The target is a T9SS type A sorting domain-containing protein from Bacteroides cellulosilyticus, possibly a single domain of it. The site combines β-strands bearing hydrophobic side chains and lysines with neighbouring, mostly polar loops. The binder is a 121-residue nanobody, numbered sequentially rather than by an antibody scheme.

Target sequence: MYRSIDINKEGNIKIKYELKQNNDISLLLYDLEGRQLFAKSAVSQLSGHYHETIQIEKQSRGKYLLIIIVGDKKYVEKIVKF

Starting nanobody: QVQLVESGGRLVQTGGSLRLSCAASGDIDSDTNFGWFRQAPGKEREFVAAIIGIVDYIYYADSVAGRFTISRDNAKNTVALQMNSLKPEDTAIYYCAARPPFTNSVGFAYWGQGTQVTVSS

The two are predicted to dock like this:
Amino acid sequence: MYRSIDINKEGNIKIKYELKQNNDISLLLYDLEGRQLFAKSAVSQLSGHYHETIQIEKQSRGKYLLIIIVGDKKYVEKIVKF
Amino acid sequence: QVQLVESGGRLVQTGGSLRLSCAASGDIDSDTNFGWFRQAPGKEREFVAAIIGIVDYIYYADSVAGRFTISRDNAKNTVALQMNSLKPEDTAIYYCAARPPFTNSVGFAYWGQGTQVTVSS
């Protein structure tokens, strides 16, 4: 899956991805202690280009774990907030 | 609803090893997140280790990294904490915690009663 993950200094995680075919999308975000900060349960999406934004401006600087689930495939992205 | 029962806490000498176990029952699946926390007398409860169930991703507190290992057995619904190279500062009540993913709850929702670990000099 083509995807782009970016975080600005203001604490917004910007997720861009392309679905080449229809699929279910789930998103999960965790901090360094395994606390769940964001969850989006399986959402059916048509093929196309998508943008998601997760606001973590009030969260501490450090590492975060973003999990993107596309159908049966799971993608793990490590994000650093400066 | 989830019930968690810790076991295995006891007195051990500095440098020793100990394996804690957490038996989980109720509404548990392979996607459930598990954690170990501890609380020493007069201190705040602190994070020790966690498993993010859906991807089997494991975190450790810096103070225990390299000495402790969290693991789980989904067939038996148990979570273990193998503690090696124990130090007096590891003395605490150890708590097992659990949370399903995709819930609106903040942090871990279910907690065990705790098991006492005492590390002597």
């Amino acid at each position: 899956m083509y995807r782009s993950i970016d975080i600005n200094k203001e604490g917004n995680i910007k997720i861009k991805y392309e679905l080449k075919q229809n699929n279910d999308i789930s998103l999960l975000l965790y901090d360094l202690e395994g606390r769940q900060l964001f969850a989006k349960s399986a959402v059916s999406q048509l093929s196309g280009h998508y943008h998601e934004t997760i606001q973590i401006e009030k969260q501490s600087r450090g590492k975060y774990l973003l999990i993107i689930i596309v159908g049966d495939k799971k993608y793990v992205e490590k994000i650093v907030k400066f | 609803q989830v019930q968690l029962v810790e076991s295995g806490g006891r007195l051990v000498q500095t440098g020793g090893s100990l394996r804690l176990s957490c038996a989980a029952s109720g509404d548990i699946d392979s996607d459930t997140n598990f954690g170990w926390f501890r609380q020493a007398p007069g201190k705040e409860r602190e994070f020790v280790a966690a498993i993010i169930g859906i991807v089997d991703y494991i975190y450790y507190a810096d103070s225990v990294a390299g000495r402790f290992t969290i693991s789980r057995d989904n067939a038996k619904n148990t979570v273990a904490l193998q503690m090696n190279s124990l130090k007096p500062e590891d003395t605490a009540i150890y708590y097992c915690a659990a949370r399903p993913p995709f819930t609106n709850s903040v942090g871990f929702a279910y907690w065990g009663q705790g098991t006492q670990v005492t590390v002597s000099s």

Initially, the nanobody's CDR2 lies across target L28, Y30, L65, I67, I69 and V76, while CDR3 reaches target Q36. Each mutant is built on, and compared with, the best design so far, called the reference. All structures and outcomes here come from modelling, with no experimental test behind them.

## T103H

T103H, in CDR3, is predicted to bind worse. Histidine keeps threonine's backbone hydrogen bond to target Q36, but nanobody R99 loses its own bond to Q36, and F102 leaves target K40 and S41. The bulkier ring may unsettle the surrounding loop.

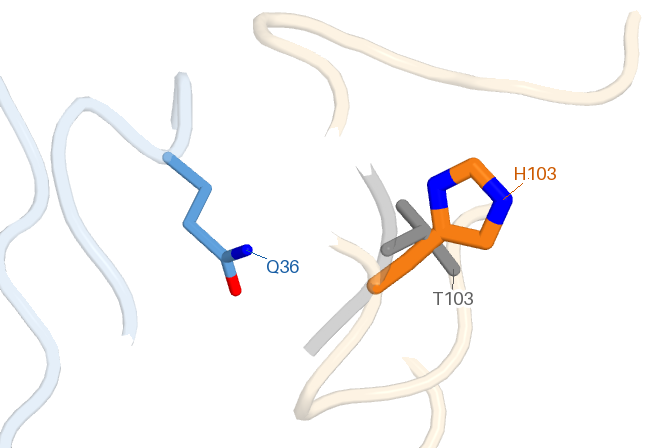
T103H near target Q36, with the old side chain in gray, the new one in orange and target residues in blue. These views use one predicted model apiece and draw its polar contacts as dashes; the discussion ignores those that don't recur across predictions.

## R99G

With R99G in CDR3, computed binding goes down. Arginine hydrogen-bonds to target Q36 and rests against it, whereas glycine makes no lasting contact. Packing also shifts elsewhere, with nanobody I54 leaving target L28 and F102 leaving target S26. Glycine's flexibility may loosen the loop.

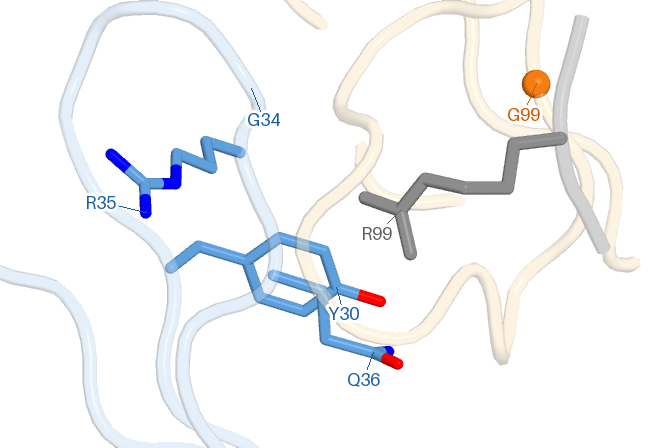
R99G with target Y30, G34, R35 and Q36.

## I52V+R99G

I52V+R99G is predicted to bind worse. In CDR2, I52 normally lies against target Y30 and G34, and valine shortens that side chain. The mutant has no reliably modelled pose, and since R99G is already unfavorable alone, the valine's effect is unclear.

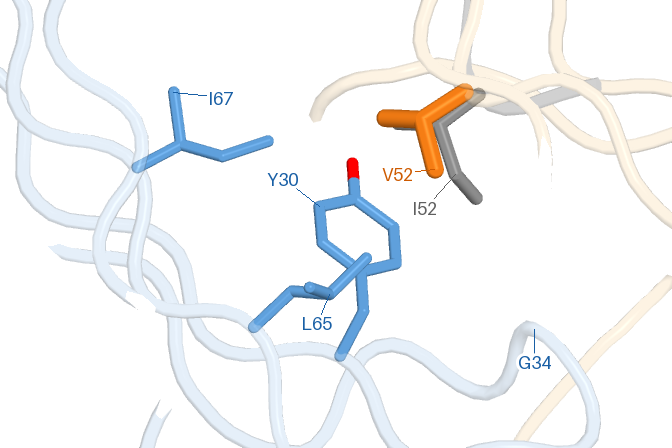
I52V with target Y30, G34, L65 and I67.

## I54W

Computed binding goes down sharply with I54W in CDR2. Isoleucine nestles among target L28, I69 and K74, with its backbone hydrogen-bonded to K74. Tryptophan may be too large for this space, though the model cannot place the mutant with confidence.

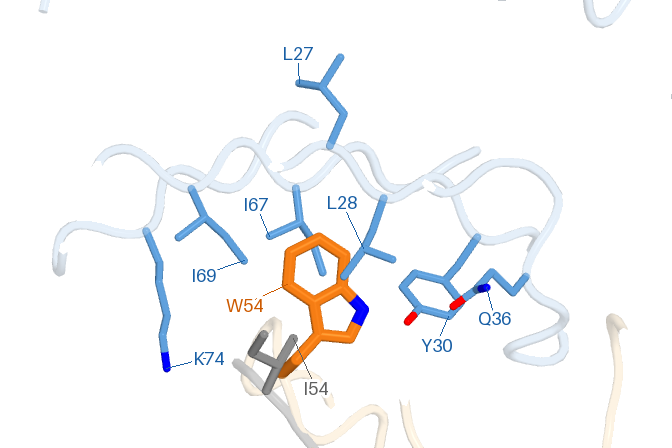
I54W overlaid on the reference pose, with target L27, L28, Y30, Q36, I67, I69 and K74.

## Y59M

Y59M, also in CDR2, is predicted to bind far better and becomes the reference. Tyrosine hydrogen-bonds to the backbone of target D31 and touches L32, G34 and L65. Methionine keeps only the two leucines. A flexible, nonpolar chain probably fits them better than a rigid ring, enough to outweigh the lost bond.

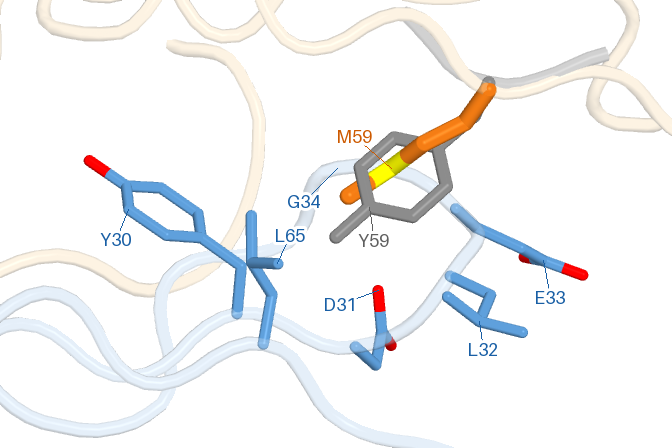
Y59M with target Y30, D31, L32, E33, G34 and L65.

## Y57E

Y57E in CDR2 sends computed binding steeply down. Tyrosine spans target L65 and K78, while glutamate sits against L65 and V76. It forms no salt bridge with the lysine, and holding a charge against hydrophobic side chains is probably costly.

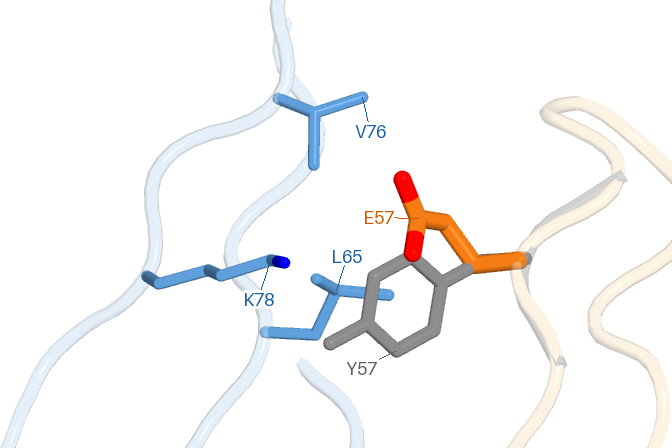
Y57E with target L65, V76 and K78.

## V55Y

The CDR2 mutant V55Y is predicted to bind much worse. Tyrosine touches the same target residues as valine, I67, K74 and V76, so the contacts do not explain the drop. A large ring may fit poorly where a compact side chain suffices.

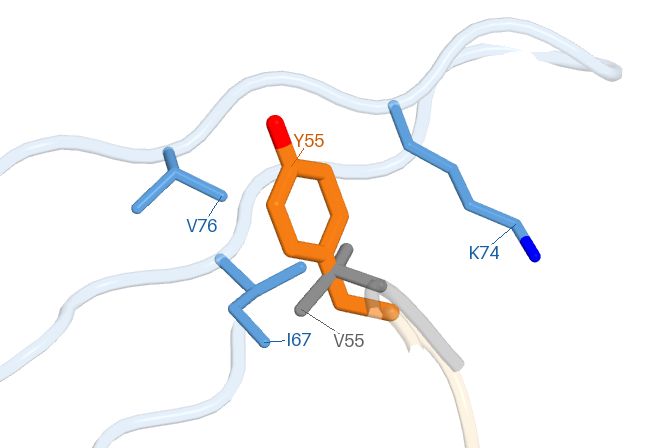
V55Y with target I67, K74 and V76.

## F102Y

Computed binding goes down with F102Y in CDR3. Phenylalanine rests on target S26 and L28, but tyrosine holds no stable contact. The added hydroxyl may be hard to accommodate there, and a new backbone hydrogen bond between nanobody G107 and target Q36 does not compensate.

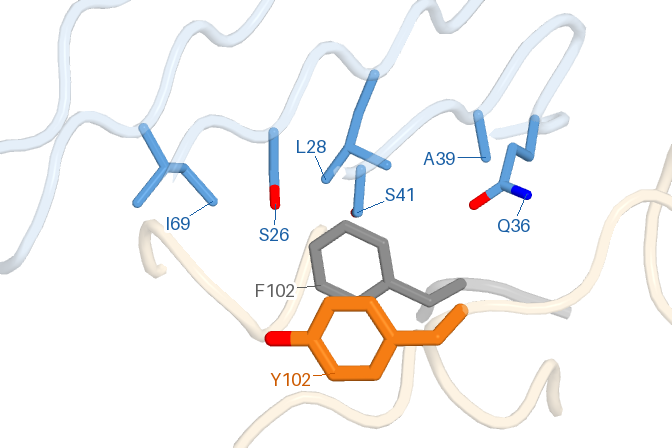
F102Y with target S26, L28, Q36, A39, S41 and I69.

## I54R+G107L

I54R+G107L is predicted to bind far worse. No dependable pose emerges, and the two effects cannot be separated. Arginine would bring a positive charge to the mostly hydrophobic spot beside target K74, while leucine adds bulk to CDR3 where glycine only grazes target R35.

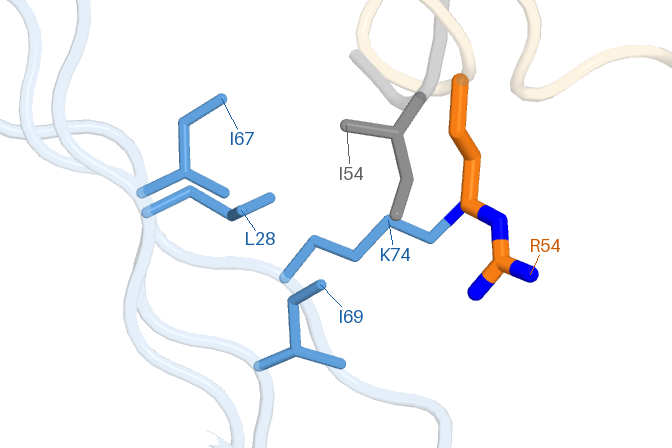
I54R overlaid on the reference pose, with target L28, I67, I69 and K74.

## A50G+F108I

With A50G+F108I, computed binding goes down substantially. A50 in CDR2 brushes target G34 and F108 in CDR3 lies against it, but neither replacement stays in contact. Nanobody R99, F102 and T103 also lose contacts. The smaller side chains may leave CDR3 poorly supported, though either mutation could be responsible.

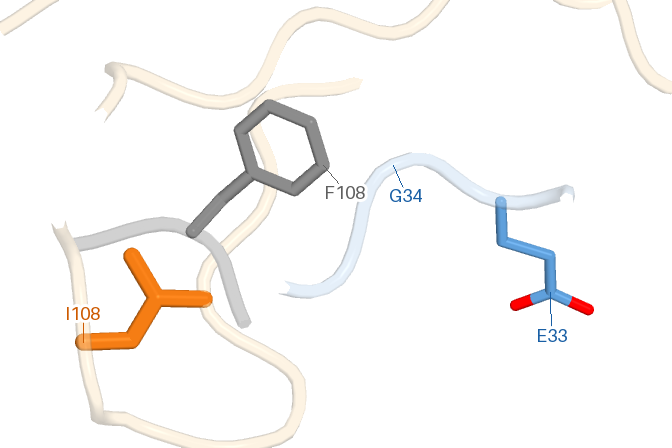
F108I with target E33 and G34.

## Y57R+F102Y

Y57R+F102Y is predicted to bind much worse. Arginine gives up tyrosine's hold on target L65 and K78 and merely skims L65 and V76, while Y102 keeps target L28 but loses S26. Nanobody N33 also loses its hydrogen bond to target Y30, and M59 leaves target L65. F102Y alone costs less, which suggests the arginine adds to the penalty, perhaps through repulsion from target K78.

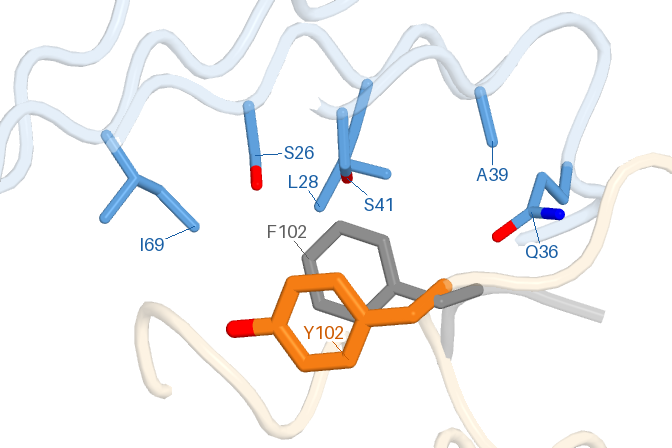
F102Y with target S26, L28, Q36, A39, S41 and I69.

## Y57I

Y57I brings computed binding down. Isoleucine keeps target L65 but trades K78 for V76. It does less harm than glutamate, consistent with a preference for nonpolar contact, yet it apparently lacks the reach and flat face of tyrosine.

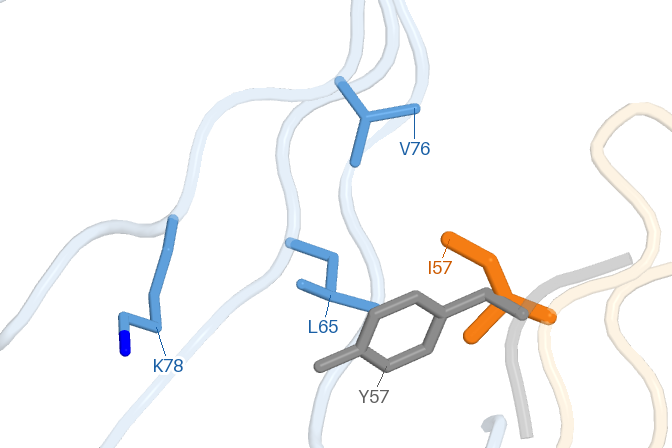
Y57I with target L65, V76 and K78.

## T103S+V106T

T103S+V106T, both in CDR3, is predicted to bind better and replaces the reference. Position 103 loses its backbone hydrogen bond to target Q36. Position 106, where valine only brushes target R35, Q36 and L37, gains a backbone-to-backbone bond with Q36. The loop may settle more comfortably this way, but neither mutation can be credited alone.

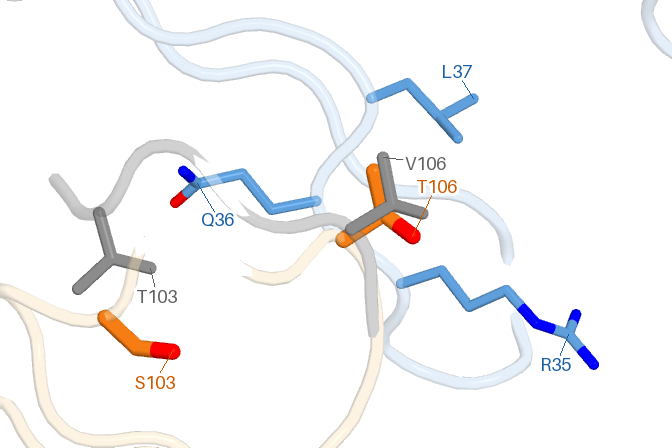
V106T and T103S with target R35, Q36 and L37.

## Y57I+T106S

Computed binding goes far down with Y57I+T106S. Isoleucine again swaps target K78 for V76. Serine loses threonine's backbone bond to target Q36, and nanobody R99 loses its bond to Q36 too. The drop exceeds that of Y57I alone, hinting that threonine's methyl group helps shape the loop, although the references differ.

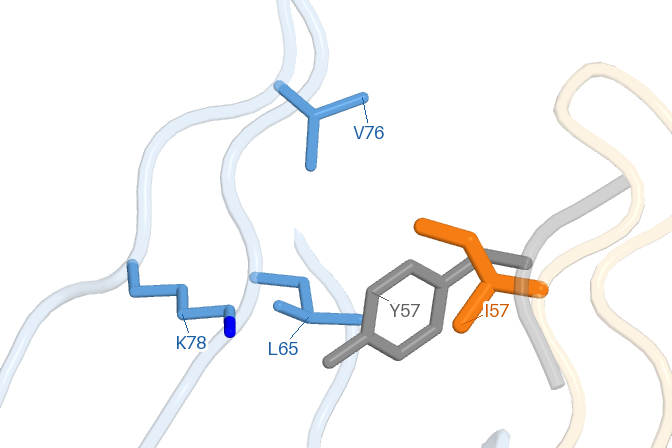
Y57I with target L65, V76 and K78.

## G107D

G107D leaves computed binding about the same and is not kept. Like glycine, aspartate only grazes target R35, so the opposite charges form no salt bridge. Nanobody S103 gains a backbone hydrogen bond to target Q36 and T106 meets target R35, without a net benefit.

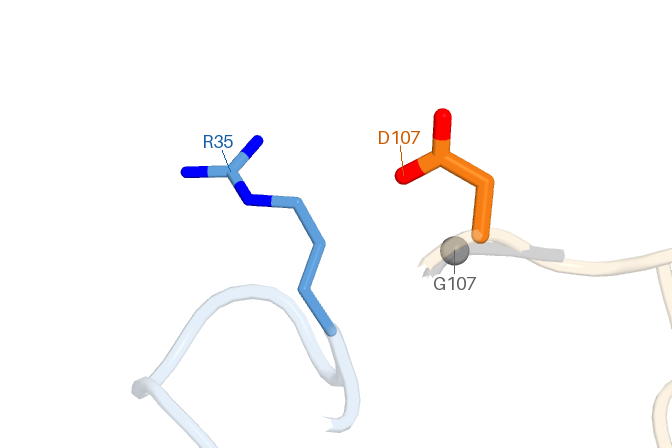
G107D with target R35.

## R99T

With R99T, computed binding goes up, and the mutation is kept. Threonine gives up arginine's hydrogen bond and packing with target Q36, while nanobody S103 gains a backbone bond to that residue. Arginine's contacts are therefore dispensable here. Threonine may restrain the loop where glycine could not, though R99G was modelled in a different background.

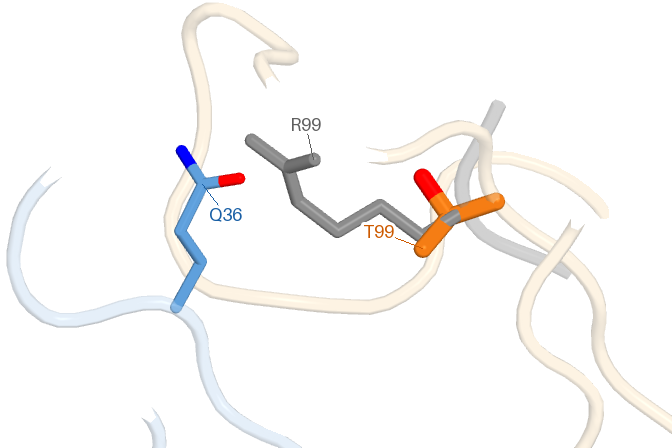
R99T with target Q36.

## The resulting design

The best design carries Y59M+R99T+T103S+V106T. It is predicted to bind far better than the start, and its interface is modelled with confidence.

Final nanobody: QVQLVESGGRLVQTGGSLRLSCAASGDIDSDTNFGWFRQAPGKEREFVAAIIGIVDYIMYADSVAGRFTISRDNAKNTVALQMNSLKPEDTAIYYCAATPPFSNSTGFAYWGQGTQVTVSS

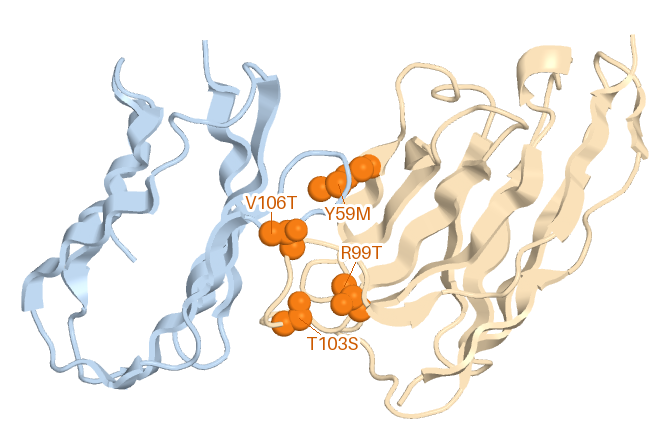
The whole final complex, with the target in pale blue, the nanobody in pale orange and the changed side chains as orange spheres.

## What this target wants

The predictions favor a closely fitted, largely hydrophobic CDR2. Compact aliphatic side chains suit positions 54 and 55, with I54 against target L28, I69 and K74, and V55 against target I67, K74 and V76. Position 57 prefers tyrosine spanning target L65 and K78. Methionine at 59, on target L32 and L65, gives the largest predicted gain. Alongside these, nanobody I52 and N33 meet target Y30, and framework F47 rests on target E33.

In CDR3, the predictions favor phenylalanine at 102, over target S26, L28, K40 and S41, and retain F108 against target G34. Small polar residues suit 99, 103 and 106, in a loop that hydrogen-bonds to target Q36 through the backbones of F102, S103 and T106.

They argue against large aromatics at 54 and 55, charged or aliphatic replacements at 57, glycine at 99, tyrosine at 102 and histidine at 103. Fit seems to matter more than extra side-chain hydrogen bonds, since both Y59M and R99T give one up and improve computed binding.